Substitutions in a minibinder against holo-[acyl-carrier-protein] synthase

The target was holo-[acyl-carrier-protein] synthase from Chloroflexota.

Target sequence: MLSTGVDLIQIARIEKAITRFGQRFLDRIYTPEEVRYSRRRASELAVRFAAKEAVSKALGVGMRVLSPHGIDWLDVEVLNEPGGKPFVILHNHAKHLAEKLGLEEWSISLSHDGGIAIAFVVASQSYPVPEGN

Starting binder sequence: SMTAEELAELFKRYKDEGEITEEQFESLVEVLEEQLEANGGELTEDIVENIDMLLMIVILMNKNQ

Predicted complex (target, then binder):
Amino acid sequence: MLSTGVDLIQIARIEKAITRFGQRFLDRIYTPEEVRYSRRRASELAVRFAAKEAVSKALGVGMRVLSPHGIDWLDVEVLNEPGGKPFVILHNHAKHLAEKLGLEEWSISLSHDGGIAIAFVVASQSYPVPEGN
Amino acid sequence: SMTAEELAELFKRYKDEGEITEEQFESLVEVLEEQLEANGGELTEDIVENIDMLLMIVILMNKNQ
């Protein structure tokens, strides 16, 4: 009924990657909208890094980095509603895989404290349509 | 300004320290070799930086630090 994914990452490790690689790192991992919302803050970028990995776990795959298998970083987009509530948009292979698995509803929660960023995702299958007349 | 040899030594060090797996090490070496062949045995600063960043991304995913 439910599929879940969770991931943690030290914010300092994301900050180090941003400091070393700048825009090259951001372009590889994040959409322009994610970067704009985050204002390049390491905490906001770290929760999104963790969220993309959490989505890959909920899909039962990994991230495509060194092999052709898995989903791409840009297949997962984490944005916010005007009030700050996060939500997930899936693209390309991640979207198609979620559809194949029947994972139609996605919920996400993000938090950071004490130098640690965490992301939780819950994906659910559609409710069975009652057999009717 | 890293050379190809220095990058390969860096990959090996991370493998020996448990930061990347043997499979990840082999894949990174393959990436390095492909870039050398594609560029006539040269590594530009852009190529070196991209490979170094790829290594960083792999390390971030492994959570061993």

All structures and binding outcomes were computed predictions, and none was checked by experiment.

The first candidate changed binder glutamine 24 to valine in helix 2 and leucine 54 to valine in helix 3. Both original residues touched target Leu66, and Leu54 also met target Val65. The pair was predicted to diminish binding, so the starting design remained the baseline. Val24 still reached target Leu66, but Val54 did not, and binder Ser27 and Leu28 lost it too. The shorter side chains probably loosened the packing around this target loop.

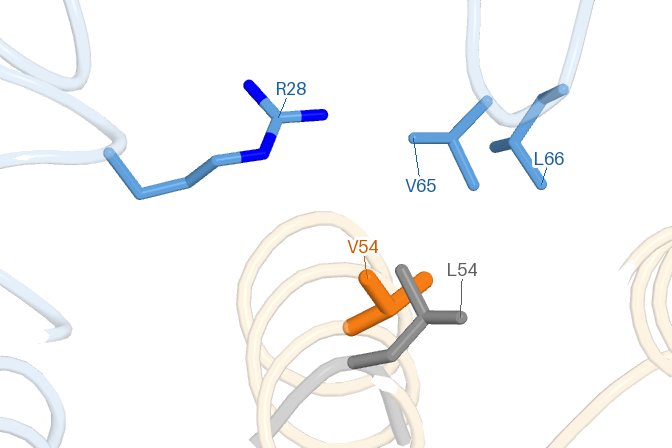
Leucine 54 to valine near target Val65 and Leu66, with the old side chain gray, the new one orange and target residues blue. The close-ups each come from a single predicted structure, whose polar contacts are dashed; the discussion ignores those that don't recur across predictions.

Aspartate 46 to proline, in helix 3, replaced a residue that formed a salt bridge with target Arg24. Predicted affinity was essentially unchanged, and the baseline was kept. Pro46 made no lasting contact with the target, suggesting that this bridge was dispensable.

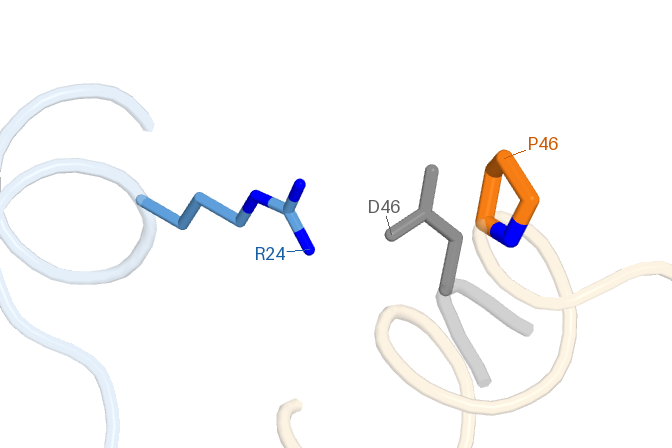
Aspartate 46 to proline beside target Arg24.

The next candidate combined aspartate 46 to tryptophan with glutamate 49 to tryptophan. Both acids paired with target Arg24, and Glu49 also lay against target Phe21. The combination was expected to reduce affinity and was dropped. Both rings rested on Arg24, and Trp49 kept the Phe21 contact. Since the bridge at position 46 had seemed dispensable, the lost charge at 49 or the added bulk was the likelier cause.

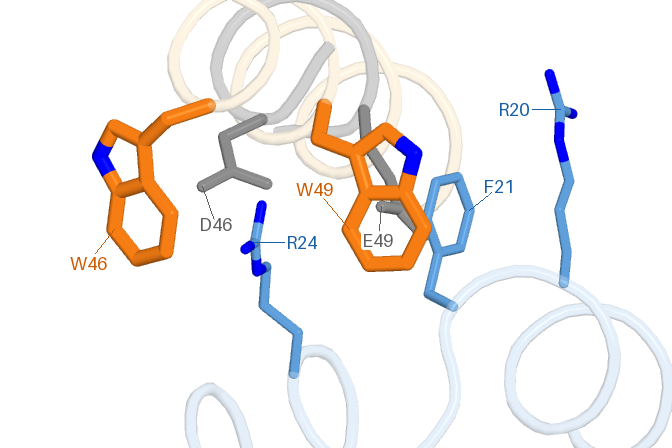
Aspartate 46 and glutamate 49, each to tryptophan, near target Arg20, Phe21 and Arg24.

Methionine 61 to tryptophan altered a residue late in helix 3 that lay against target Met63, Val65 and Trp73. It was computed to be unfavorable. Trp61 kept Met63 but traded the other two for target Glu53 and Gly62, and the backbone of binder Ile59 lost its hydrogen bond to target Arg13. The rigid ring apparently could not settle where flexible methionine had.

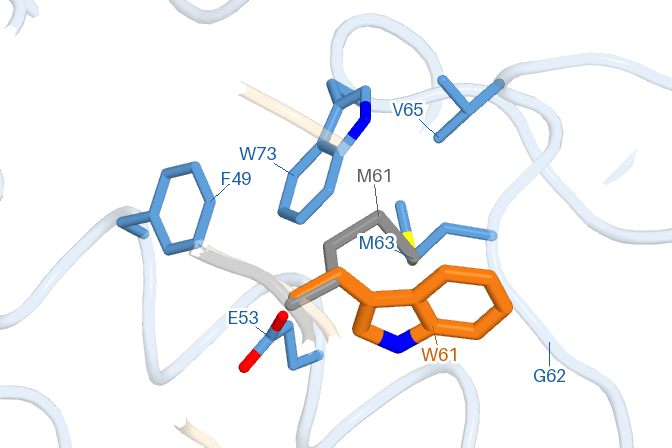
Methionine 61 to tryptophan among target Glu53, Gly62, Met63, Val65 and Trp73.

Three helix 3 substitutions were then made together: glutamate 49 to leucine, isoleucine 57 to methionine and valine 58 to tryptophan. On the target, Glu49 touched Phe21 and Arg24, Ile57 touched Ile29, Val65 and Trp73, and Val58 touched Leu66. This candidate was predicted to diminish binding sharply. No reliable bound structure emerged, so contacts could not explain the loss or assign it to one substitution.

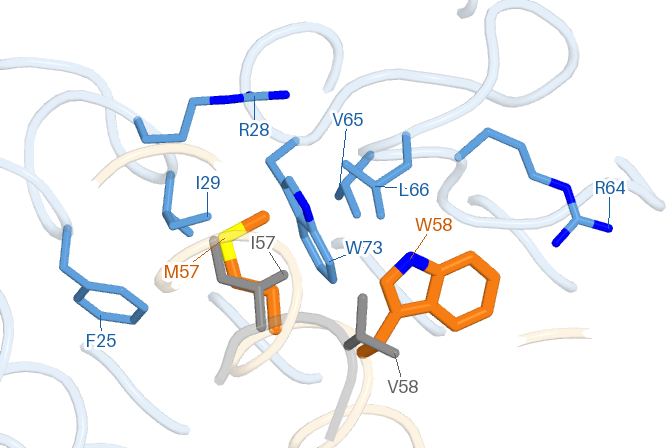
Isoleucine 57 to methionine and valine 58 to tryptophan near target Ile29, Val65, Leu66 and Trp73.

Methionine 53 to leucine was paired with glutamine 65 to asparagine. Met53, midway along helix 3, sat among target Phe21, Arg24, Phe25 and Arg28, while the terminal Gln65 leaned on target Arg13. The pair was expected to enhance affinity and became the baseline. Leu53 kept the same neighbors, whereas Asn65 had no stable partner. Leucine may have filled this partly aromatic site with less flexibility to lose, although neither substitution was tested alone.

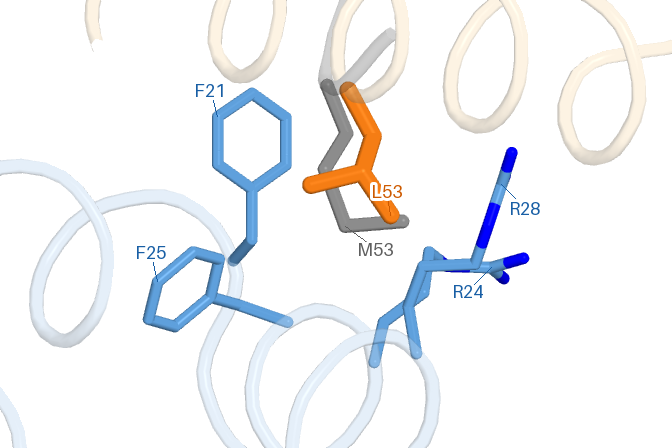
Methionine 53 to leucine among target Phe21, Arg24, Phe25 and Arg28.

Isoleucine 57 to serine and methionine 61 to glutamine changed the residues that together covered target Ile29, Met63, Val65 and Trp73. The result was computed to be highly unfavorable. The binder could not be placed with confidence, plausibly because polar side chains were poor partners for this hydrophobic patch.

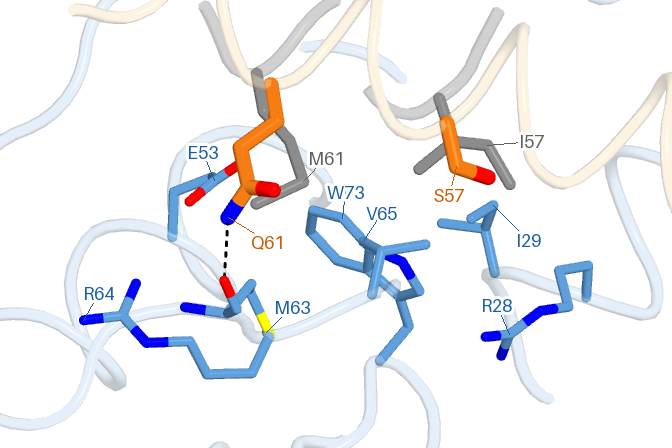
Isoleucine 57 to serine and methionine 61 to glutamine near target Ile29, Met63, Val65 and Trp73.

Another candidate joined leucine 54 to glutamine with isoleucine 59 to glutamate. Leu54 contacted target Val65 and Leu66, and the Ile59 backbone was hydrogen bonded to target Arg13. Together they were expected to reduce affinity greatly. The backbone bond survived, but Gln54 only grazed target Arg28 and Val65, and binder Ile57 and Met61 both lost Val65. Weaker hydrophobic packing on that target loop was a likely cause.

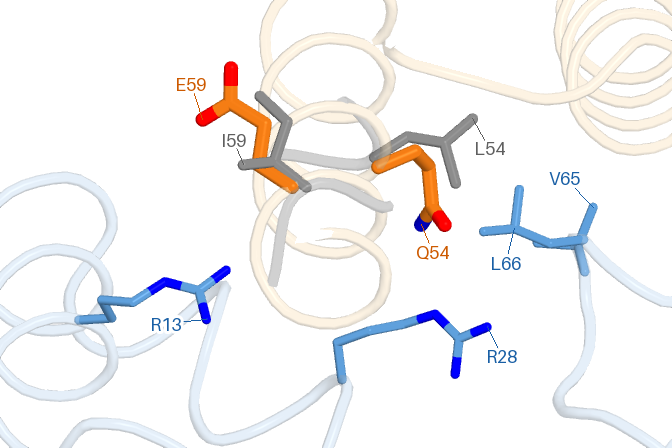
Leucine 54 to glutamine and isoleucine 59 to glutamate with target Arg13, Arg28, Val65 and Leu66.

Leucine 60 to tyrosine changed a helix 3 residue nestled among target Ile9, Arg13, Phe25 and Phe49. This single substitution was predicted to diminish binding severely. It yielded no dependable model of the complex, and the pocket probably lacked room for a larger ring bearing a hydroxyl group.

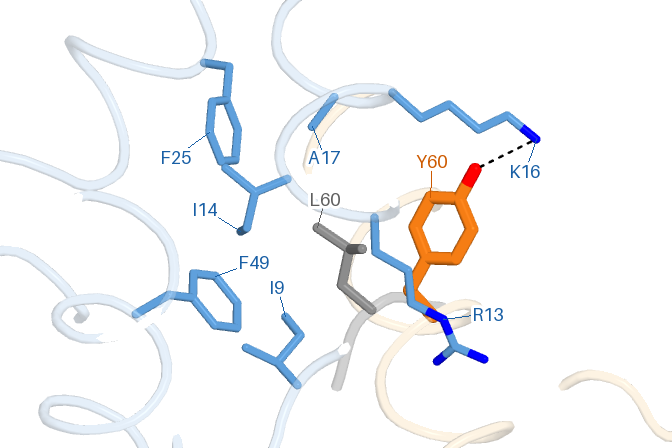
Leucine 60 to tyrosine near target Ile9, Arg13, Phe25 and Phe49.

Isoleucine 59 to glutamate was next examined alone, at the position whose backbone bonded to target Arg13. It was computed to be unfavorable. Glu59 kept that bond and added a salt bridge to Arg13, but binder Asn50, Leu54 and Ile57 lost their contacts with target Arg24, Leu66 and Val65, respectively. The new ion pair seemingly came at the expense of the fit along the helix. The larger penalty for the earlier pair suggested that Gln54 had added a cost of its own.

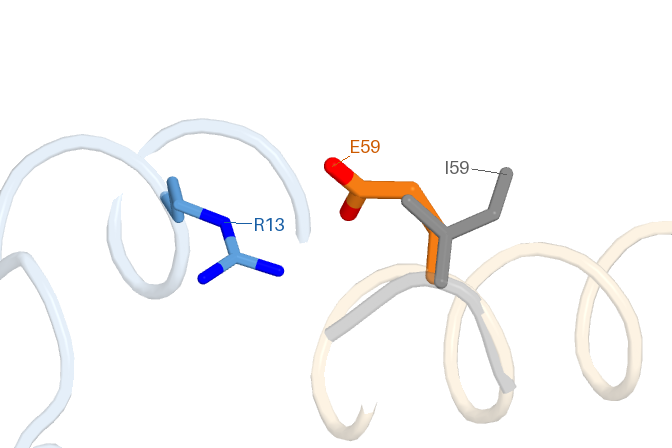
Isoleucine 59 to glutamate beside target Arg13.

Glutamine 24 to histidine, leucine 60 to valine and methionine 61 to isoleucine were introduced together. Gln24 touched target Leu66, Leu60 occupied the pocket by target Phe25 and Phe49, and Met61 covered target Met63, Val65 and Trp73. The set was expected to reduce affinity substantially, and no trustworthy binding arrangement was found. The beta-branched replacements may have fitted their sites and the helix less well, but the individual effects were not separable.

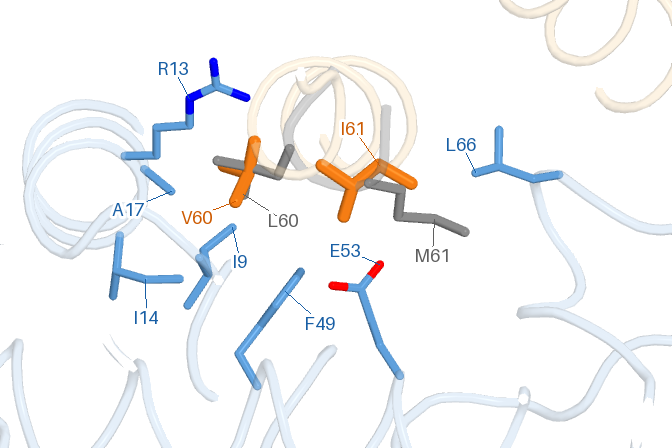
Leucine 60 to valine and methionine 61 to isoleucine near target Ile9, Arg13, Phe49 and Glu53.

Methionine 61 to lysine placed a charge at the position facing target Met63, Val65 and Trp73. It was predicted to diminish binding markedly. The binder shifted, with Lys61 forming a salt bridge to target Glu53 and a backbone hydrogen bond to target Arg13. Binder Ser27 and Leu28 left target Leu66, and binder Asn50 lost target Arg24. As with tryptophan, contact with Glu53 apparently did not compensate for leaving the hydrophobic patch.

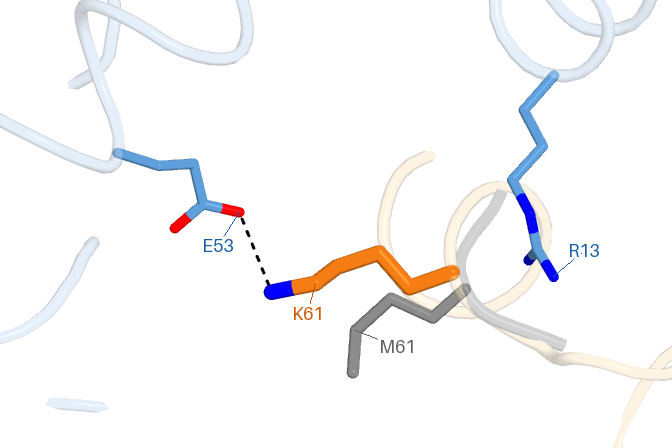
Methionine 61 to lysine with target Arg13 and Glu53, the old binder overlaid on the new pose.

Asparagine 50 to aspartate modified a helix 3 residue hydrogen bonded to target Arg24. The substitution was computed to be roughly neutral and was not retained. Asp50 formed a salt bridge with the same arginine, perhaps adding little because binder Asp46 and Glu49 already paired with it.

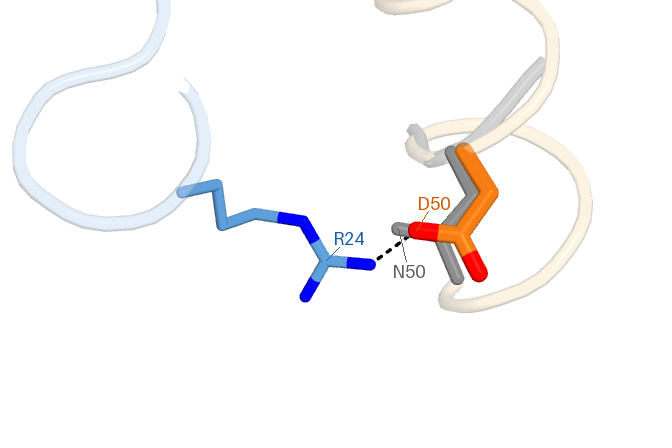
Asparagine 50 to aspartate beside target Arg24.

The following candidate carried aspartate 46 to tyrosine, methionine 61 to phenylalanine and asparagine 65 to lysine. Asp46 bridged to target Arg24, Met61 lay on the patch around target Trp73, and Asn65 had no regular partner. The trio was computed to be strongly unfavorable. The modelled complex was too uncertain for contacts to be read. Loss of Met61 was a reasonable suspect, given its earlier replacements, but was not isolated here.

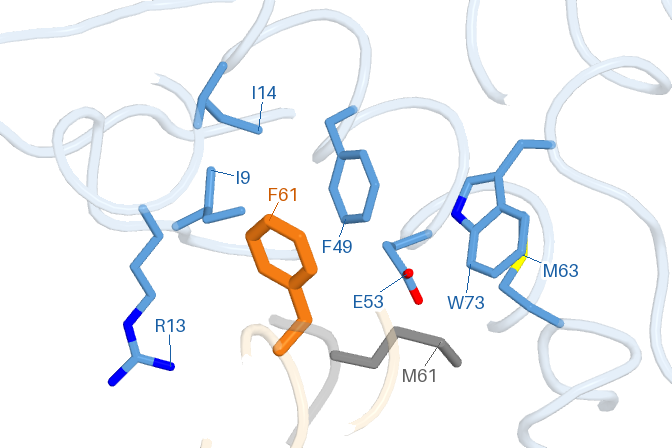
Methionine 61 to phenylalanine near target Phe49, Glu53, Met63 and Trp73.

Aspartate 52 to leucine replaced a helix 3 residue that formed a salt bridge with target Arg20 and touched target Phe21. Predicted to boost binding, it was carried into the baseline. Leu52 lay against Phe21, while binder Glu49 switched its salt bridge from target Arg24 to Arg20, and binder Leu54 loosened from target Val65. A nonpolar side chain probably suited the aromatic ring better, with Glu49 taking over the vacated charge pairing.

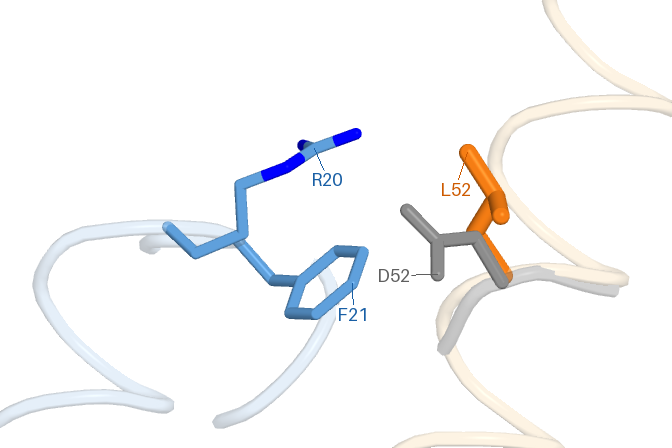
Aspartate 52 to leucine beside target Arg20 and Phe21.

Threonine 44 to serine involved a binder loop residue with no persistent target contact. It was expected to leave affinity about the same and was not adopted. Ser44 likewise stayed clear of the target, which presumably explained the indifference.

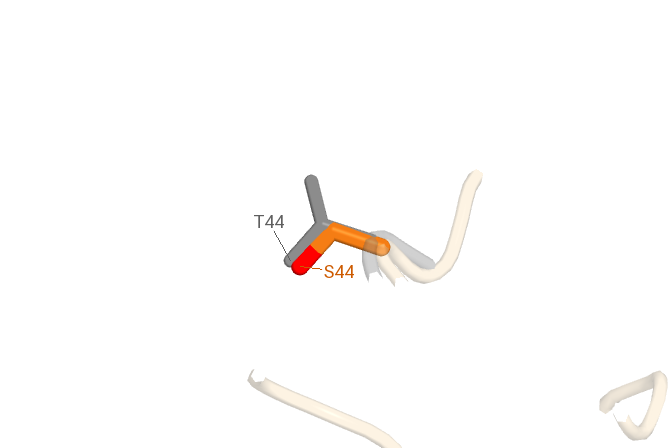
Threonine 44 to serine, with no target residue near enough to be drawn.

Isoleucine 57 to histidine was combined with isoleucine 59 to glutamate and asparagine 64 to histidine. Ile57 touched target Ile29, Val65 and Trp73, and the Ile59 backbone bonded to target Arg13. Asn64, in the binder's tail, touched target Ile9 and hydrogen bonded to target Glu53. This candidate was expected to reduce affinity by a wide margin. His57 kept Ile29 but exchanged Val65 and Trp73 for target Phe25 and Arg28, hydrogen bonding to the latter. Glu59 retained the backbone bond, and His64 disengaged. Lost packing, the detached tail residue and the previously unfavorable glutamate could all have contributed.

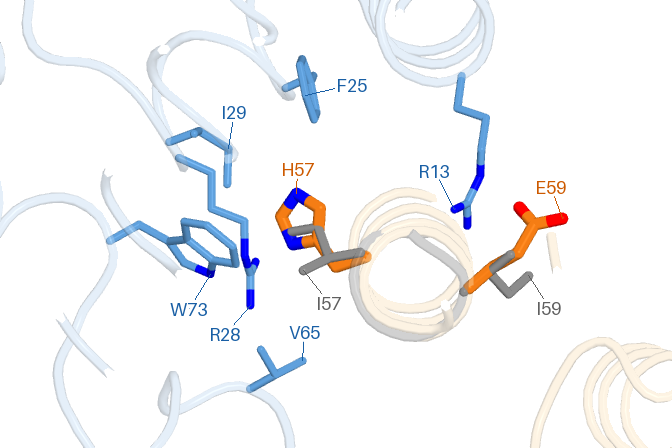
Isoleucine 57 to histidine and isoleucine 59 to glutamate with target Arg13, Phe25, Arg28, Ile29 and Trp73.

Leucine 54 to alanine was combined with valine 58 to isoleucine and asparagine 64 to serine. In this baseline Leu54 only brushed target Arg28 and Val65, Val58 touched target Leu66, and Asn64 engaged target Ile9 and Glu53. The candidate was computed to be favorable and became the baseline. Ala54 remained marginal, while the larger Ile58 reached both Val65 and Leu66. Ser64 kept its predecessor's partners and added a hydrogen bond to target Asp7, and binder Asn65 gained backbone hydrogen bonds with target Asp7 and Leu8. Binder Ile59, however, lost its bond to target Arg13, and binder Lys63 sat close to that like charge. Fuller loop coverage and a better anchored tail may have outweighed these costs, though no single substitution could be credited.

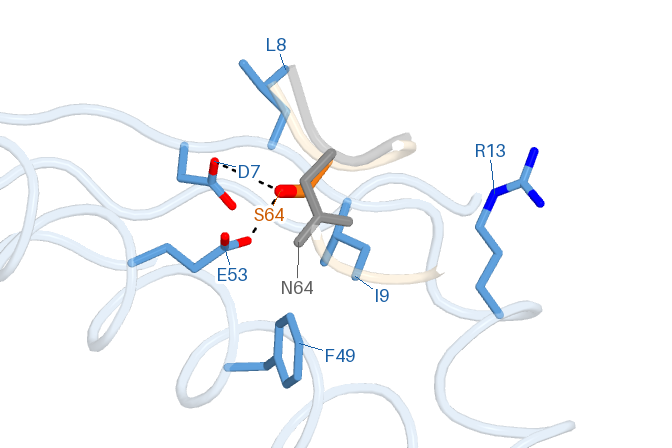
Asparagine 64 to serine near target Asp7, Leu8, Ile9 and Glu53.

Methionine 56 to arginine was paired with lysine 63 to glutamate, both in helix 3. Met56 rested on target Ala17 and Phe21, and Lys63 lay against the similarly charged target Arg13. The pair was predicted to diminish binding greatly and was discarded. The binder adopted a different pose, in which Arg56 kept Phe21 but approached target Arg24, and Glu63 made a salt bridge with target Arg20 and a backbone hydrogen bond with Arg13. Repulsion between arginines and the lost Ala17 contact were plausible causes, although the substitutions were not separated.

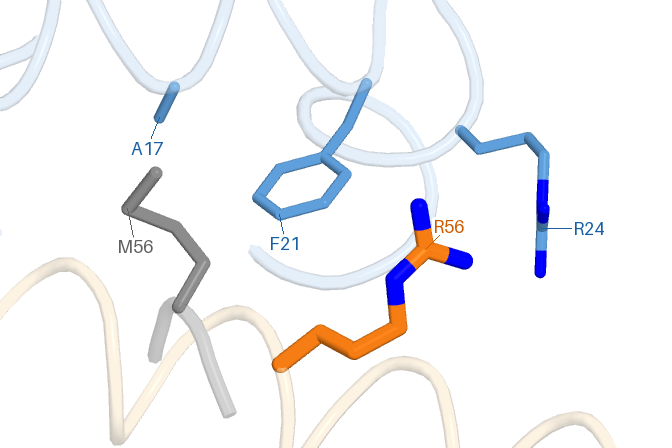
Methionine 56 to arginine near target Ala17, Phe21 and Arg24.

The best design overall carried aspartate 52 to leucine, methionine 53 to leucine, leucine 54 to alanine, valine 58 to isoleucine, asparagine 64 to serine and glutamine 65 to asparagine. Together these were expected to enhance affinity greatly over the starting design, and the interface was modelled with confidence.

Final binder sequence: SMTAEELAELFKRYKDEGEITEEQFESLVEVLEEQLEANGGELTEDIVENILLALMIIILMNKSN

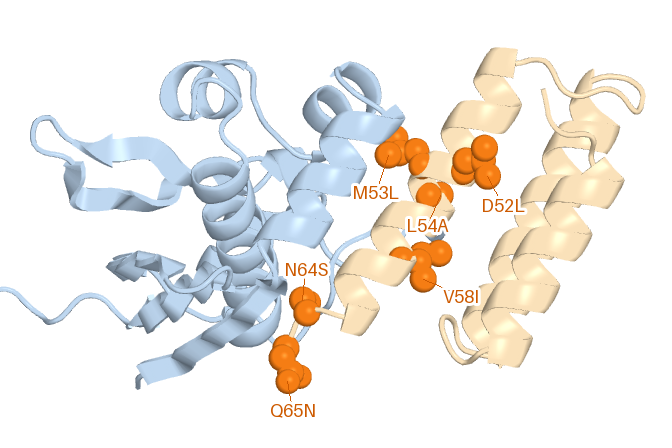
The whole final complex, with the target pale blue, the binder pale orange and side chains that differ from the start as orange spheres.

For this target, the predictions favored a hydrophobic face on binder helix 3. Its core was Leu60 in the pocket of target Ile9, Phe25 and Phe49, with Ile57 and a flexible Met61 over target Val65 and Trp73. Nonpolar Leu52, Leu53 and Met56 surrounded target Phe21, and Ile58 covered target Val65 and Leu66, with helix 2 residues Leu28 and Val31 also meeting Leu66. A small alanine at binder position 54 was acceptable in that setting. Polar residues were favored at the ends of this face: binder Asp46, Glu49 and Asn50 toward target Arg20 and Arg24, with some latitude at 46 and 50, and a hydrogen-bonding Ser64 and Asn65 tail toward target Asp7, Leu8 and Glu53. The predictions disfavored every candidate that replaced binder Ile57, Leu60 or Met61. They also weighed against placing charged or bulky aromatic side chains in the hydrophobic face, and against gaining a salt bridge, as with glutamate at 59 or lysine at 61, at the price of existing packing.